A strand edge lined with carboxylates, a loop whose backbone lies open to hydrogen bonding, and a few greasy side chains close by: a binder for this site has to satisfy all three at once. The target is a cupin domain-containing protein from a Deltaproteobacteria bacterium, and the cupin fold is a small β-barrel. The binder is a nanobody, a single antibody domain that reaches its target mainly through three loops, CDR1, CDR2 and CDR3. The structures and binding outcomes described here all come from computer prediction; none has been measured.

Target sequence: MNTTAAARAQENETPKAQLFSLKTPYMQQGRVTQLVAETPNMRIHTKINAEGGENELHTHLAEDHSFIVLEGEMTVFDEKGNQMVVKPYQGVLLPKGAYYRYLNTGDGNLVVLRIGAGVPNKPKAGEPKRIRPDGREILGGSVENKTVPPIEMPGKFFAESAG

Starting nanobody sequence: QVQLQESGGGLVQAGGSLRLSCAASGNTLGTYKTGWYRQAPGKEREFVAAIRSDGSASYADSVKGRFTISRDNAKNTVYLQMNSLKPEDTAVYYCASRGGLYWGQGTQVTVSS

Predicted complex (target, then binder):
Amino acid sequence: MNTTAAARAQENETPKAQLFSLKTPYMQQGRVTQLVAETPNMRIHTKINAEGGENELHTHLAEDHSFIVLEGEMTVFDEKGNQMVVKPYQGVLLPKGAYYRYLNTGDGNLVVLRIGAGVPNKPKAGEPKRIRPDGREILGGSVENKTVPPIEMPGKFFAESAG
Amino acid sequence: QVQLQESGGGLVQAGGSLRLSCAASGNTLGTYKTGWYRQAPGKEREFVAAIRSDGSASYADSVKGRFTISRDNAKNTVYLQMNSLKPEDTAVYYCASRGGLYWGQGTQVTVSS
Repeated sequence: MNTTAAARAQENETPKAQLFSLKTPYMQQGRVTQLVAETPNMRIHTKINAEGGENELHTHLAEDHSFIVLEGEMTVFDEKGNQMVVKPYQGVLLPKGAYYRYLNTGDGNLVVLRIGAGVPNKPKAGEPKRIRPDGREILGGSVENKTVPPIEMPGKFFAESAG
Repeated sequence: QVQLQESGGGLVQAGGSLRLSCAASGNTLGTYKTGWYRQAPGKEREFVAAIRSDGSASYADSVKGRFTISRDNAKNTVYLQMNSLKPEDTAVYYCASRGGLYWGQGTQVTVSS
């Protein structure tokens, strides 16, 4: 489910700070992507990968994209296959137009904070949101792992606080 | 320098069993997760099973209850015991370390009806 920050201020009032939580289910397999906050210029998600569910190589045309690793290990690849290992409390900034894919190369779940931004962070009319190097639009999910349906660990949460 | 070598594939009749092995050099399999993936002709590579450093395992639903992943740290080897094989299990089986950072060359499993 994609929920806008449900507490966003009414349109005719002063914008208000939005409190959000990173509480997100751990996964037995596949990936979860949870929207936790947004504005027209910014989206913040928690992403958690177990086995499978990574996207194929792509770029975002309207959004600078970043990952901050909170648990586990992420390896990022560019279109030439160059690798960058991102460990907990490190991040990778992917300016719009930069091609990337990533793998969960750690031993357990990969937990990342994903922040996307632009002015605005959506494409112009008629332009795709994400493309492959051949220019075709990608909708999500790794081609290699598309058949790995997400299964949550029952009752296990990242950022487990009173909830 | 990390090398993974699969073995144990072959031809087997439906209902039979095979044990695949993945031997590693250049890293210690017990320190990192190791997984098995498979690819049938004309299909995408799919997840089969993984074993983590603590010995816990995950399985794709299609193989749960029939396949068992295990590890022998002394031999630096991960195994996939495949029981009650079906023609749908026919594929090249690949060993992968660290979520797909390193791959073996694959071993063919063919299940005849």

Residues are numbered sequentially along each chain, so the nanobody numbers do not follow an antibody scheme. On the target, the acids are Glu51, Glu73 and Asp107, the open loop runs from Thr105 to Gly108, and the hydrophobic neighbors include Phe77 and Val148. In the starting model, the binder's Lys33 (CDR1) forms a salt bridge with Glu51 and its Arg98 (CDR3) forms one with Glu73. Ser53 (CDR2) hydrogen-bonds to Asp107 through both backbone and side chain, while Leu101 (CDR3) lies against Phe77 and Thr105. This design is the first parent.

### First mutant: positions 31, 33 and 101

Thr31 to Lys, Lys33 to Leu and Leu101 to Ile, binder against the target: a large predicted regression from the parent. In the parent, Lys33 pairs with target Glu51 and hydrogen-bonds to the loop at Gly106 and Asp107, Leu101 packs on Phe77 and Thr105, and Thr31 only grazes Asp107. The model finds no dependable placement for the mutant, so its new contacts cannot be read. A likely contributor is that leucine has no charge to offer Glu51, though the three substitutions are not separated. The starting design remains the parent.

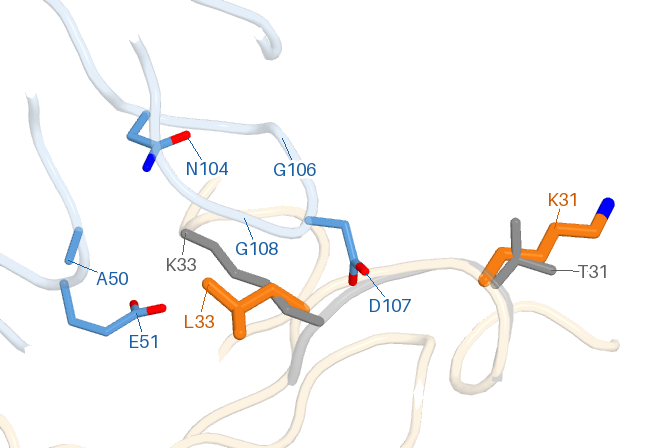
Binder substitutions Lys33 to Leu and Thr31 to Lys, laid onto the parent's pose with old side chains gray and new ones orange, near target residues Glu51, Gly106 and Asp107 in blue. Dashes in these pictures mark polar contacts in a single prediction; some don't hold up in repeat predictions, and the text doesn't count them.

### Second mutant: positions 33 and 59

Following Lys33 to Arg and Tyr59 to Gly, the target is predicted to be bound better than by the parent. Arg33 keeps the salt bridge with Glu51, and its side chain now hydrogen-bonds to the target backbone at both Asn104 and Gly106, where lysine reached only Gly106. Its own backbone still bonds to Asp107. In CDR2, Tyr59 made only a glancing contact with Gln29, and Gly59 makes no lasting one. Arginine's several nitrogens probably help it serve more partners at once, but the gain belongs to the pair. This mutant becomes the parent.

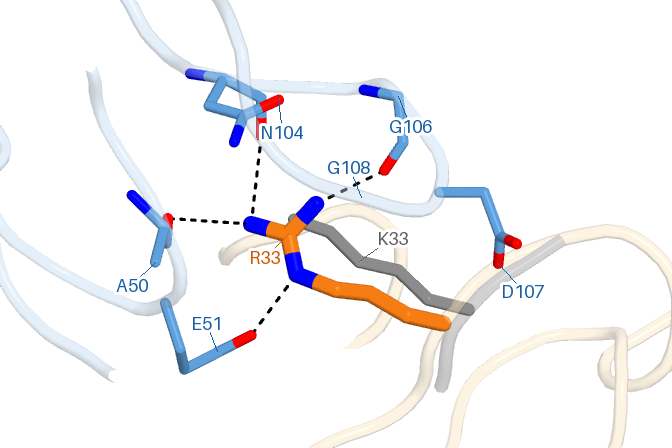
Binder substitution Lys33 to Arg beside target residues Glu51, Asn104, Gly106 and Asp107.

### Third mutant: positions 31, 56 and 58

The predicted outcome of Thr31 to Asn, Ser56 to Thr and Ser58 to Ala is a large gain in binding to the target. The contacts offer little to account for it. Asn31 grazes Asp107 just as Thr31 did, and residue 56 in CDR2 has no steady contact before or after. Ala58 lightly meets Gln28 and Gln29, where Ser58 met only Gln28. Elsewhere, the binder's unchanged Arg52 now packs on Gly108. None of these small shifts plainly explains so large an effect, and no single substitution can be credited. The triple mutant is the new parent.

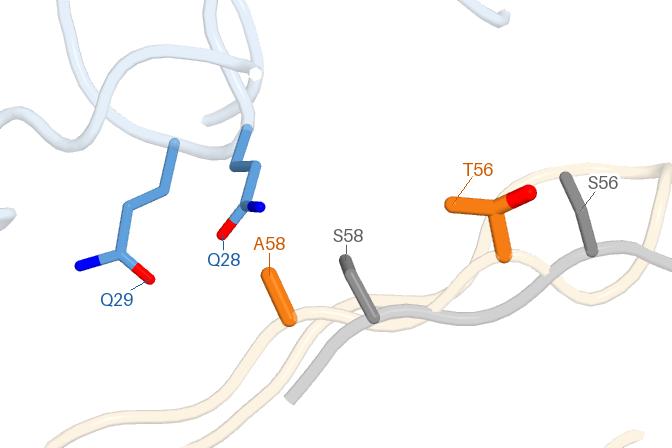
Binder substitutions Ser58 to Ala and Ser56 to Thr, with target residues Gln28 and Gln29.

### Fourth mutant: positions 33, 58 and 59

Summed up in a word, the predicted effect of Arg33 to Tyr, Ala58 to Thr and Gly59 to His is: worse, and by a wide margin. Arg33 held Glu51 by a salt bridge and the loop by several hydrogen bonds; Tyr33 merely packs on Glu51 and Gly52. Thr58 does gain a hydrogen bond to Gln29 and packing on Gln29 and Val148, and His59 brushes Val148. But the whole pose shifts, and the framework residues Tyr37 and Phe47 both lose Glu51. The likeliest reason is that tyrosine cannot replace arginine's positive charge beside an acid. The parent is retained.

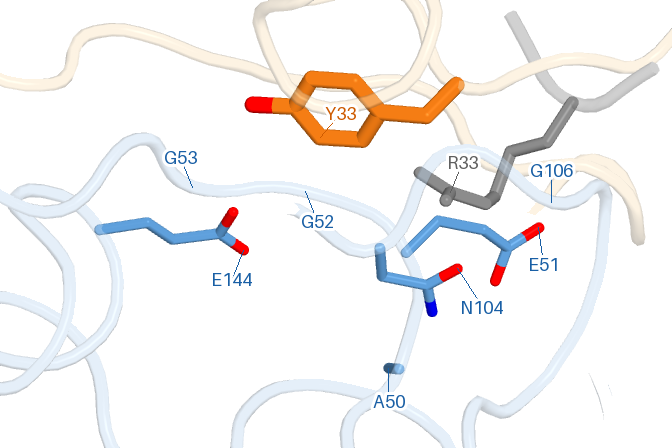
Binder substitution Arg33 to Tyr, near target residues Glu51, Gly52, Asn104 and Gly106.

### Fifth mutant: positions 50 and 100

In the variant with Ala50 to Ser and Gly100 to Ala, the binder's predicted hold on the target is much weaker. The binder's Ala50, in CDR2, packed on Glu51; Ser50 finds no steady partner. In CDR3, Ala100 touches Leu103 as Gly100 did, and now Glu144 as well. The larger changes are in residues that were not substituted: Arg33 loses its salt bridge with Glu51, and Tyr37 moves its hydrogen bond from Glu51 to Glu144. Losing that charge pairing plausibly accounts for much of the fall, though either substitution could have triggered it. The parent stands.

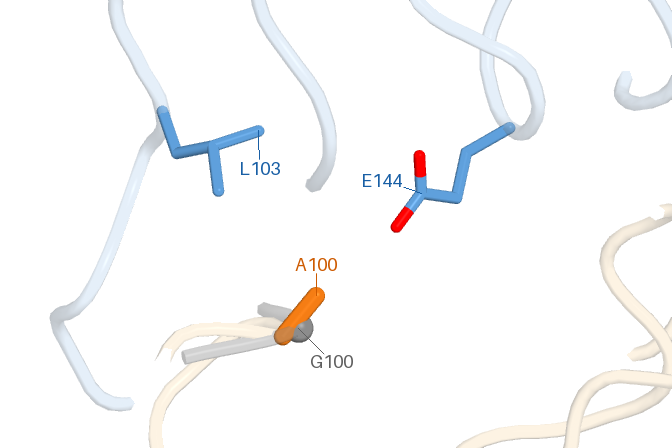
Binder substitution Gly100 to Ala, facing target residues Leu103 and Glu144.

### Sixth mutant: positions 32 and 98

In simulations of the complex with the target, the variant with Tyr32 to Gly and Arg98 to Lys is predicted to bind about as favorably as the parent. This is surprising from the contacts alone. Arg98 forms a salt bridge with Glu73, hydrogen-bonds to the backbone of Thr105 and packs on that residue; Lys98 keeps only the packing. Tyr32 in CDR1 grazes Thr105 and Asp107, and Gly32 grazes Asp107 alone. The contacts do not show what offsets these losses. With no gain predicted, the parent is unchanged.

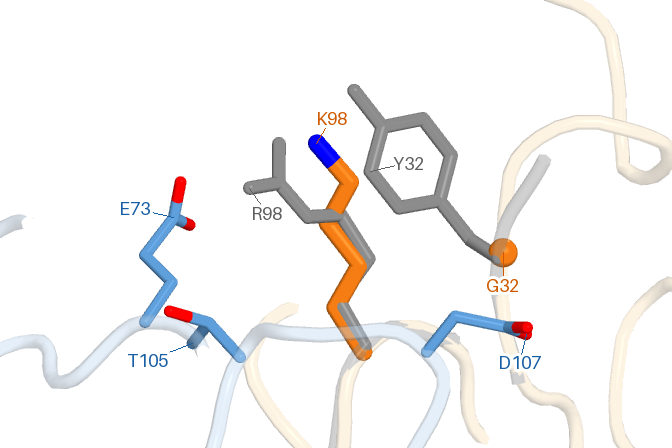
Binder substitutions Arg98 to Lys and Tyr32 to Gly, near target residues Glu73, Thr105 and Asp107.

### Seventh mutant: positions 53 and 101

Ser53 to Val and Leu101 to Tyr, binder against the target: a regression from the parent, predicted to be large. Ser53 grips Asp107 by backbone and side-chain hydrogen bonds, and Leu101 fills the space against Phe77 and Thr105. The mutant has no pose the model can trust, so how Val53 and Tyr101 sit is unknown. Valine's side chain cannot hydrogen-bond, which may cost the grip on Asp107; the part played by the bulkier Tyr101 cannot be told apart. The parent is kept.

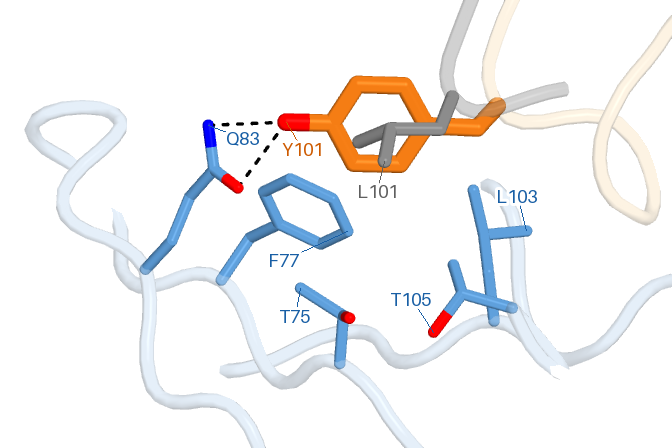
Binder substitution Leu101 to Tyr, among target residues Phe77, Gln83, Leu103 and Thr105.

### Eighth mutant: positions 31 and 53

Following Asn31 to Arg and Ser53 to Ala, the target is predicted to be bound far worse than by the parent. Here the contacts can be read. Ala53 retains the backbone hydrogen bond to Asp107 but loses the one made by serine's side chain. Arg31 only grazes Asp107, as Asn31 did, so its added charge wins no firm contact. Nearby, Arg33 no longer packs on Asp107, Tyr37 leaves Glu51 and Arg52 leaves Gly108. The missing serine hydroxyl is a plausible cause of this loosening, but not an isolated one. The parent remains in place.

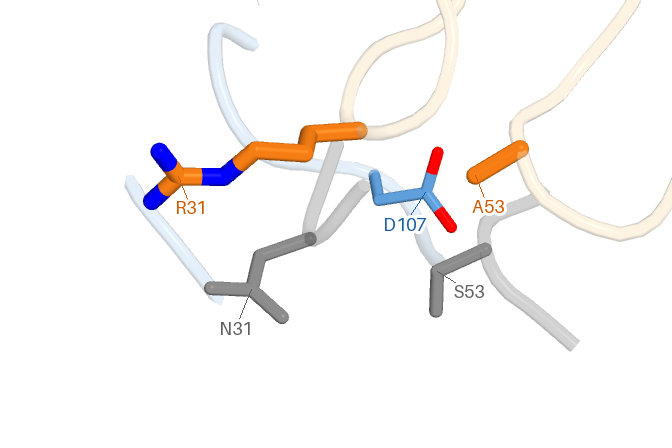
Binder substitutions Ser53 to Ala and Asn31 to Arg, beside target residue Asp107.

### Ninth mutant: positions 33, 53 and 98

The predicted outcome of Arg33 to Met, Ser53 to Gly and Arg98 to Pro is a large loss of binding to the target. All three parent residues are anchors: Arg33 on Glu51 and the loop backbone, Ser53 on Asp107, Arg98 on Glu73 and Thr105. No reliable pose emerges for the mutant, so the replacements cannot be followed one by one. The plainest inference is that methionine and proline, both uncharged, leave Glu51 and Glu73 without their partners. The parent is not replaced.

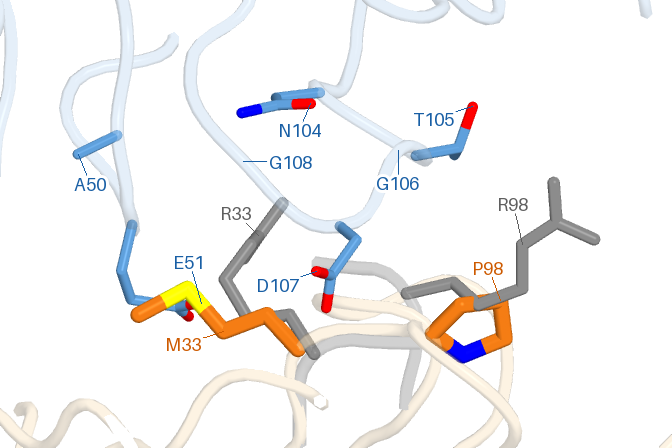
Binder substitutions Arg33 to Met and Arg98 to Pro, laid onto the parent's pose near target residues Glu51, Asn104, Thr105 and Asp107.

### Tenth mutant: positions 53, 58 and 98

Summed up in a word, the predicted effect of Ser53 to Ala, Ala58 to Thr and Arg98 to Ala is: worse, again by a large step. The parent's Ser53 bonds to Asp107, Arg98 engages Glu73 and Thr105, and Ala58 lightly touches Gln28 and Gln29. The model cannot place this mutant with confidence. Alanine at 53 has no side-chain group to hydrogen-bond with Asp107, which may be part of the trouble; how much the other two substitutions add is unresolved. The parent carries on.

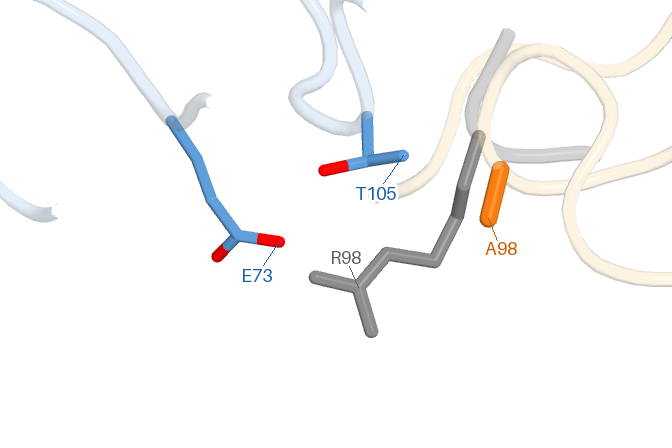
Binder substitution Arg98 to Ala, near target residues Glu73 and Thr105.

### Eleventh mutant: positions 33, 34 and 50

In the variant with Arg33 to Lys, Thr34 to Val and Ala50 to Tyr, the binder's predicted hold on the target is stronger. Lys33 preserves the salt bridge with Glu51, a side-chain hydrogen bond to the backbone of Asn104 and its own backbone bond to Asp107, though it reaches fewer loop positions than arginine. Residue 34 has no steady contact either way. Tyr50 hydrogen-bonds to the backbone of Gln28 and packs on Gln29 and Glu51, where the binder's Ala50 met only Glu51. Some packing by Tyr37, Phe47 and Arg52 is lost. Tyrosine's larger, partly polar side chain probably outweighs this, but the three changes arrive together. This mutant becomes the parent.

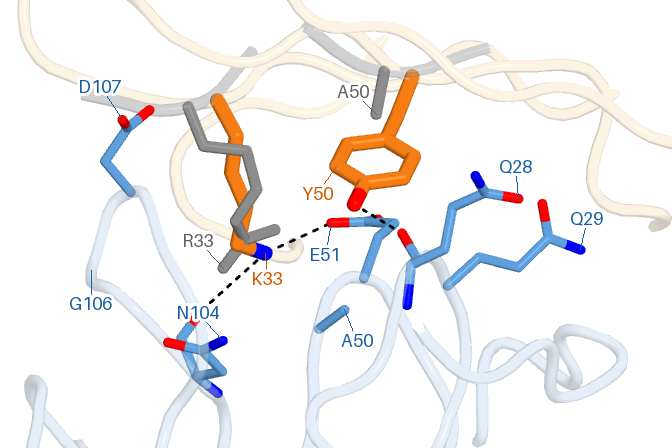
Binder substitutions Arg33 to Lys and Ala50 to Tyr, near target residues Gln28, Gln29, Glu51 and Asn104.

### Twelfth mutant: positions 32, 99 and 100

In simulations of the complex with the target, the variant with Tyr32 to Phe, Gly99 to Asp and Gly100 to Asn is predicted to bind far less favorably than the parent. The parent's contacts here are all light: Tyr32 with Thr105 and Asp107, Gly99 with Glu51, Leu103 and Asn104, Gly100 with Leu103. The mutant yields no trustworthy pose. Asp99 would put a negative charge close to Glu51, and like charges repel, which may contribute. The parent is kept.

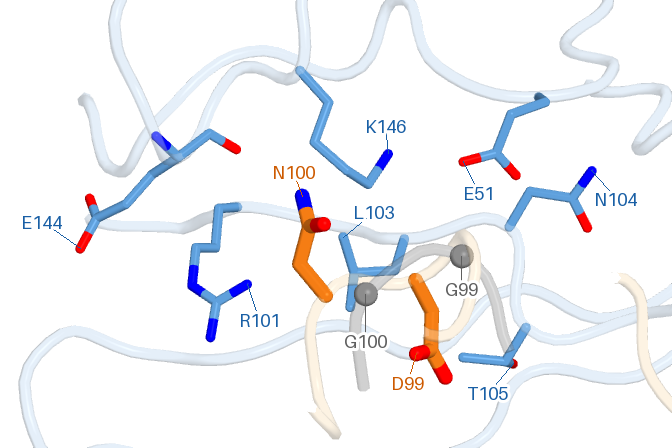
Binder substitutions Gly99 to Asp and Gly100 to Asn, laid onto the parent's pose near target residues Glu51, Leu103, Asn104 and Glu144.

### Thirteenth mutant: positions 50, 53 and 99

Tyr50 to Phe, Ser53 to Phe and Gly99 to Tyr, binder against the target: a large predicted regression from the parent. Tyr50 bonds to the backbone of Gln28, Ser53 to Asp107, and Gly99 sits lightly against Glu51, Leu103 and Asn104. With no dependable pose for the mutant, its contacts stay unknown. Phenylalanine lacks a hydroxyl, so neither side-chain hydrogen bond could survive at 50 or 53; the bulk added at 99 may also matter. The parent is unchanged.

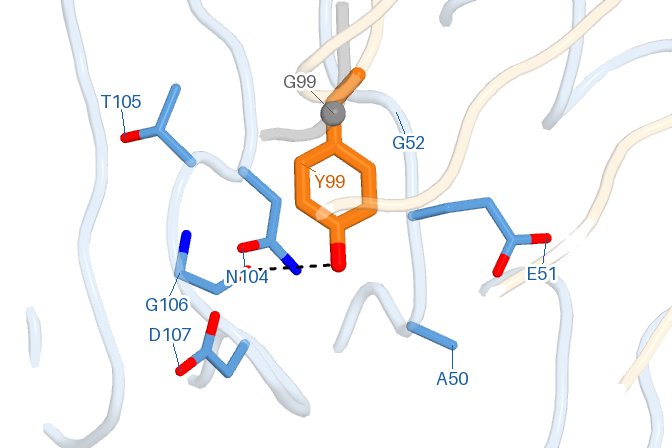
Binder substitution Gly99 to Tyr, near target residues Glu51, Asn104, Thr105 and Gly106.

### Fourteenth mutant: positions 33, 50 and 59

Following Lys33 to Arg, Tyr50 to Ala and Gly59 to Tyr, the target is predicted to be bound worse than by the parent. Arg33 keeps the salt bridge with Glu51 and adds a hydrogen bond to the backbone of Gly106. Tyr37 and Phe47 regain packing on Glu51, and Arg52 on Gly108. Against this, Ala50 retains only Glu51, losing Gln28 and Gln29; Ala58 no longer packs on Gln28, and Tyr59 merely brushes Gln29. The small alanine cannot span what tyrosine covered, which probably explains part of the decline. The parent is retained.

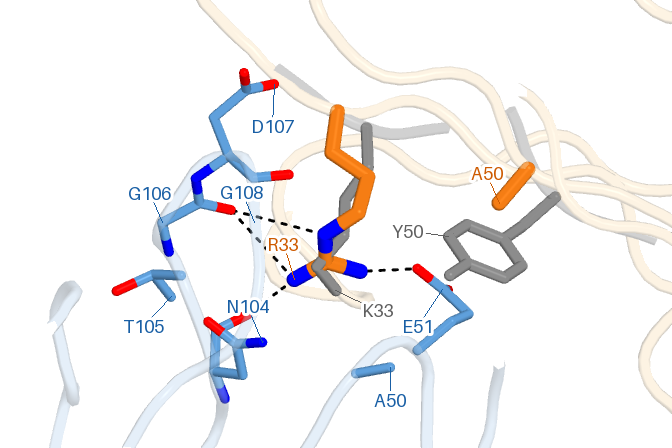
Binder substitutions Lys33 to Arg and Tyr50 to Ala, near target residues Glu51, Asn104, Gly106 and Asp107.

### Fifteenth mutant: positions 33, 50 and 58

The predicted outcome of Lys33 to Arg, Tyr50 to Ala and Ala58 to Ser is a large loss of binding to the target. This time Arg33 packs on Glu51 but forms no salt bridge with it, Ala50 has no steady contact, and Ser58 grazes Gln29 where Ala58 packed on Gln28. Arg52 regains Gly108, a small return. The absent charge pairing and the lost tyrosine contacts both fit the result, but cannot be weighed separately. The parent stands.

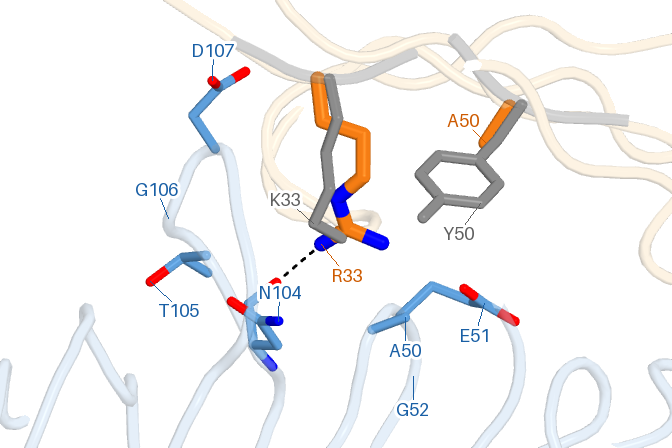
Binder substitutions Lys33 to Arg and Tyr50 to Ala, near target residues Glu51, Gly52, Asn104 and Asp107.

### The best design and what the site wants

The best design is the eleventh mutant, predicted to bind far better than the starting nanobody.

Final nanobody sequence: QVQLQESGGGLVQAGGSLRLSCAASGNTLGNYKVGWYRQAPGKEREFVAYIRSDGTAAGADSVKGRFTISRDNAKNTVYLQMNSLKPEDTAVYYCASRGGLYWGQGTQVTVSS

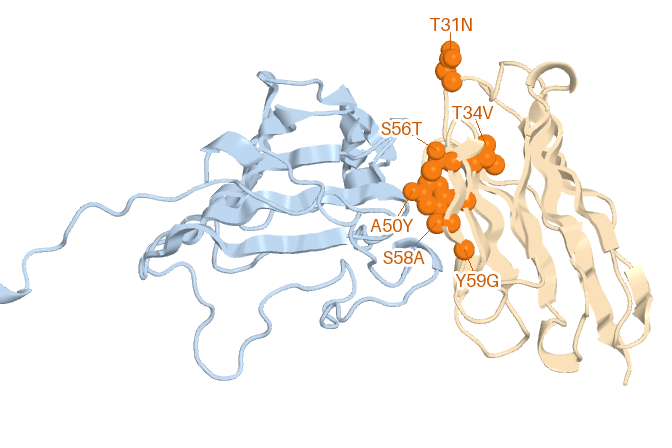
The whole final complex, with the target in pale blue, the binder in pale orange and the side chains that differ from the start as orange spheres.

The predictions favor a positive charge at binder position 33, facing target Glu51. Lysine and arginine both appear in successful parents, whereas every mutant with leucine, tyrosine or methionine there falls far behind. The charge seems to matter more than the choice between the two, and it must actually meet Glu51.

At position 53 they favor serine, small and able to hydrogen-bond with Asp107. Valine, alanine, glycine and phenylalanine all appear only in much weaker mutants, though always with other changes. At position 50, tyrosine is the best choice seen, reaching Gln28 and Gln29 as well as Glu51; serine, phenylalanine and a return to alanine all accompany losses.

In CDR3, Arg98 suits Glu73 and Thr105, but lysine is tolerated in the one mutant that tests it, so the salt bridge may not be essential. Proline and alanine there accompany large losses. Leu101 is best left to pack on Phe77 and Thr105, since even isoleucine appears only in a failing combination. Glycines 99 and 100 are also safer unchanged, particularly against added bulk or negative charge.

At the edge of the site, small residues serve well: alanine at 58 and glycine at 59 belong to the best design, and larger or more polar replacements bring no predicted gain. Asparagine at 31 is likewise preferable to lysine or arginine, whose extra charge shows no benefit. Because nearly every lesson rests on substitutions made together, each is a preference to test singly rather than a rule.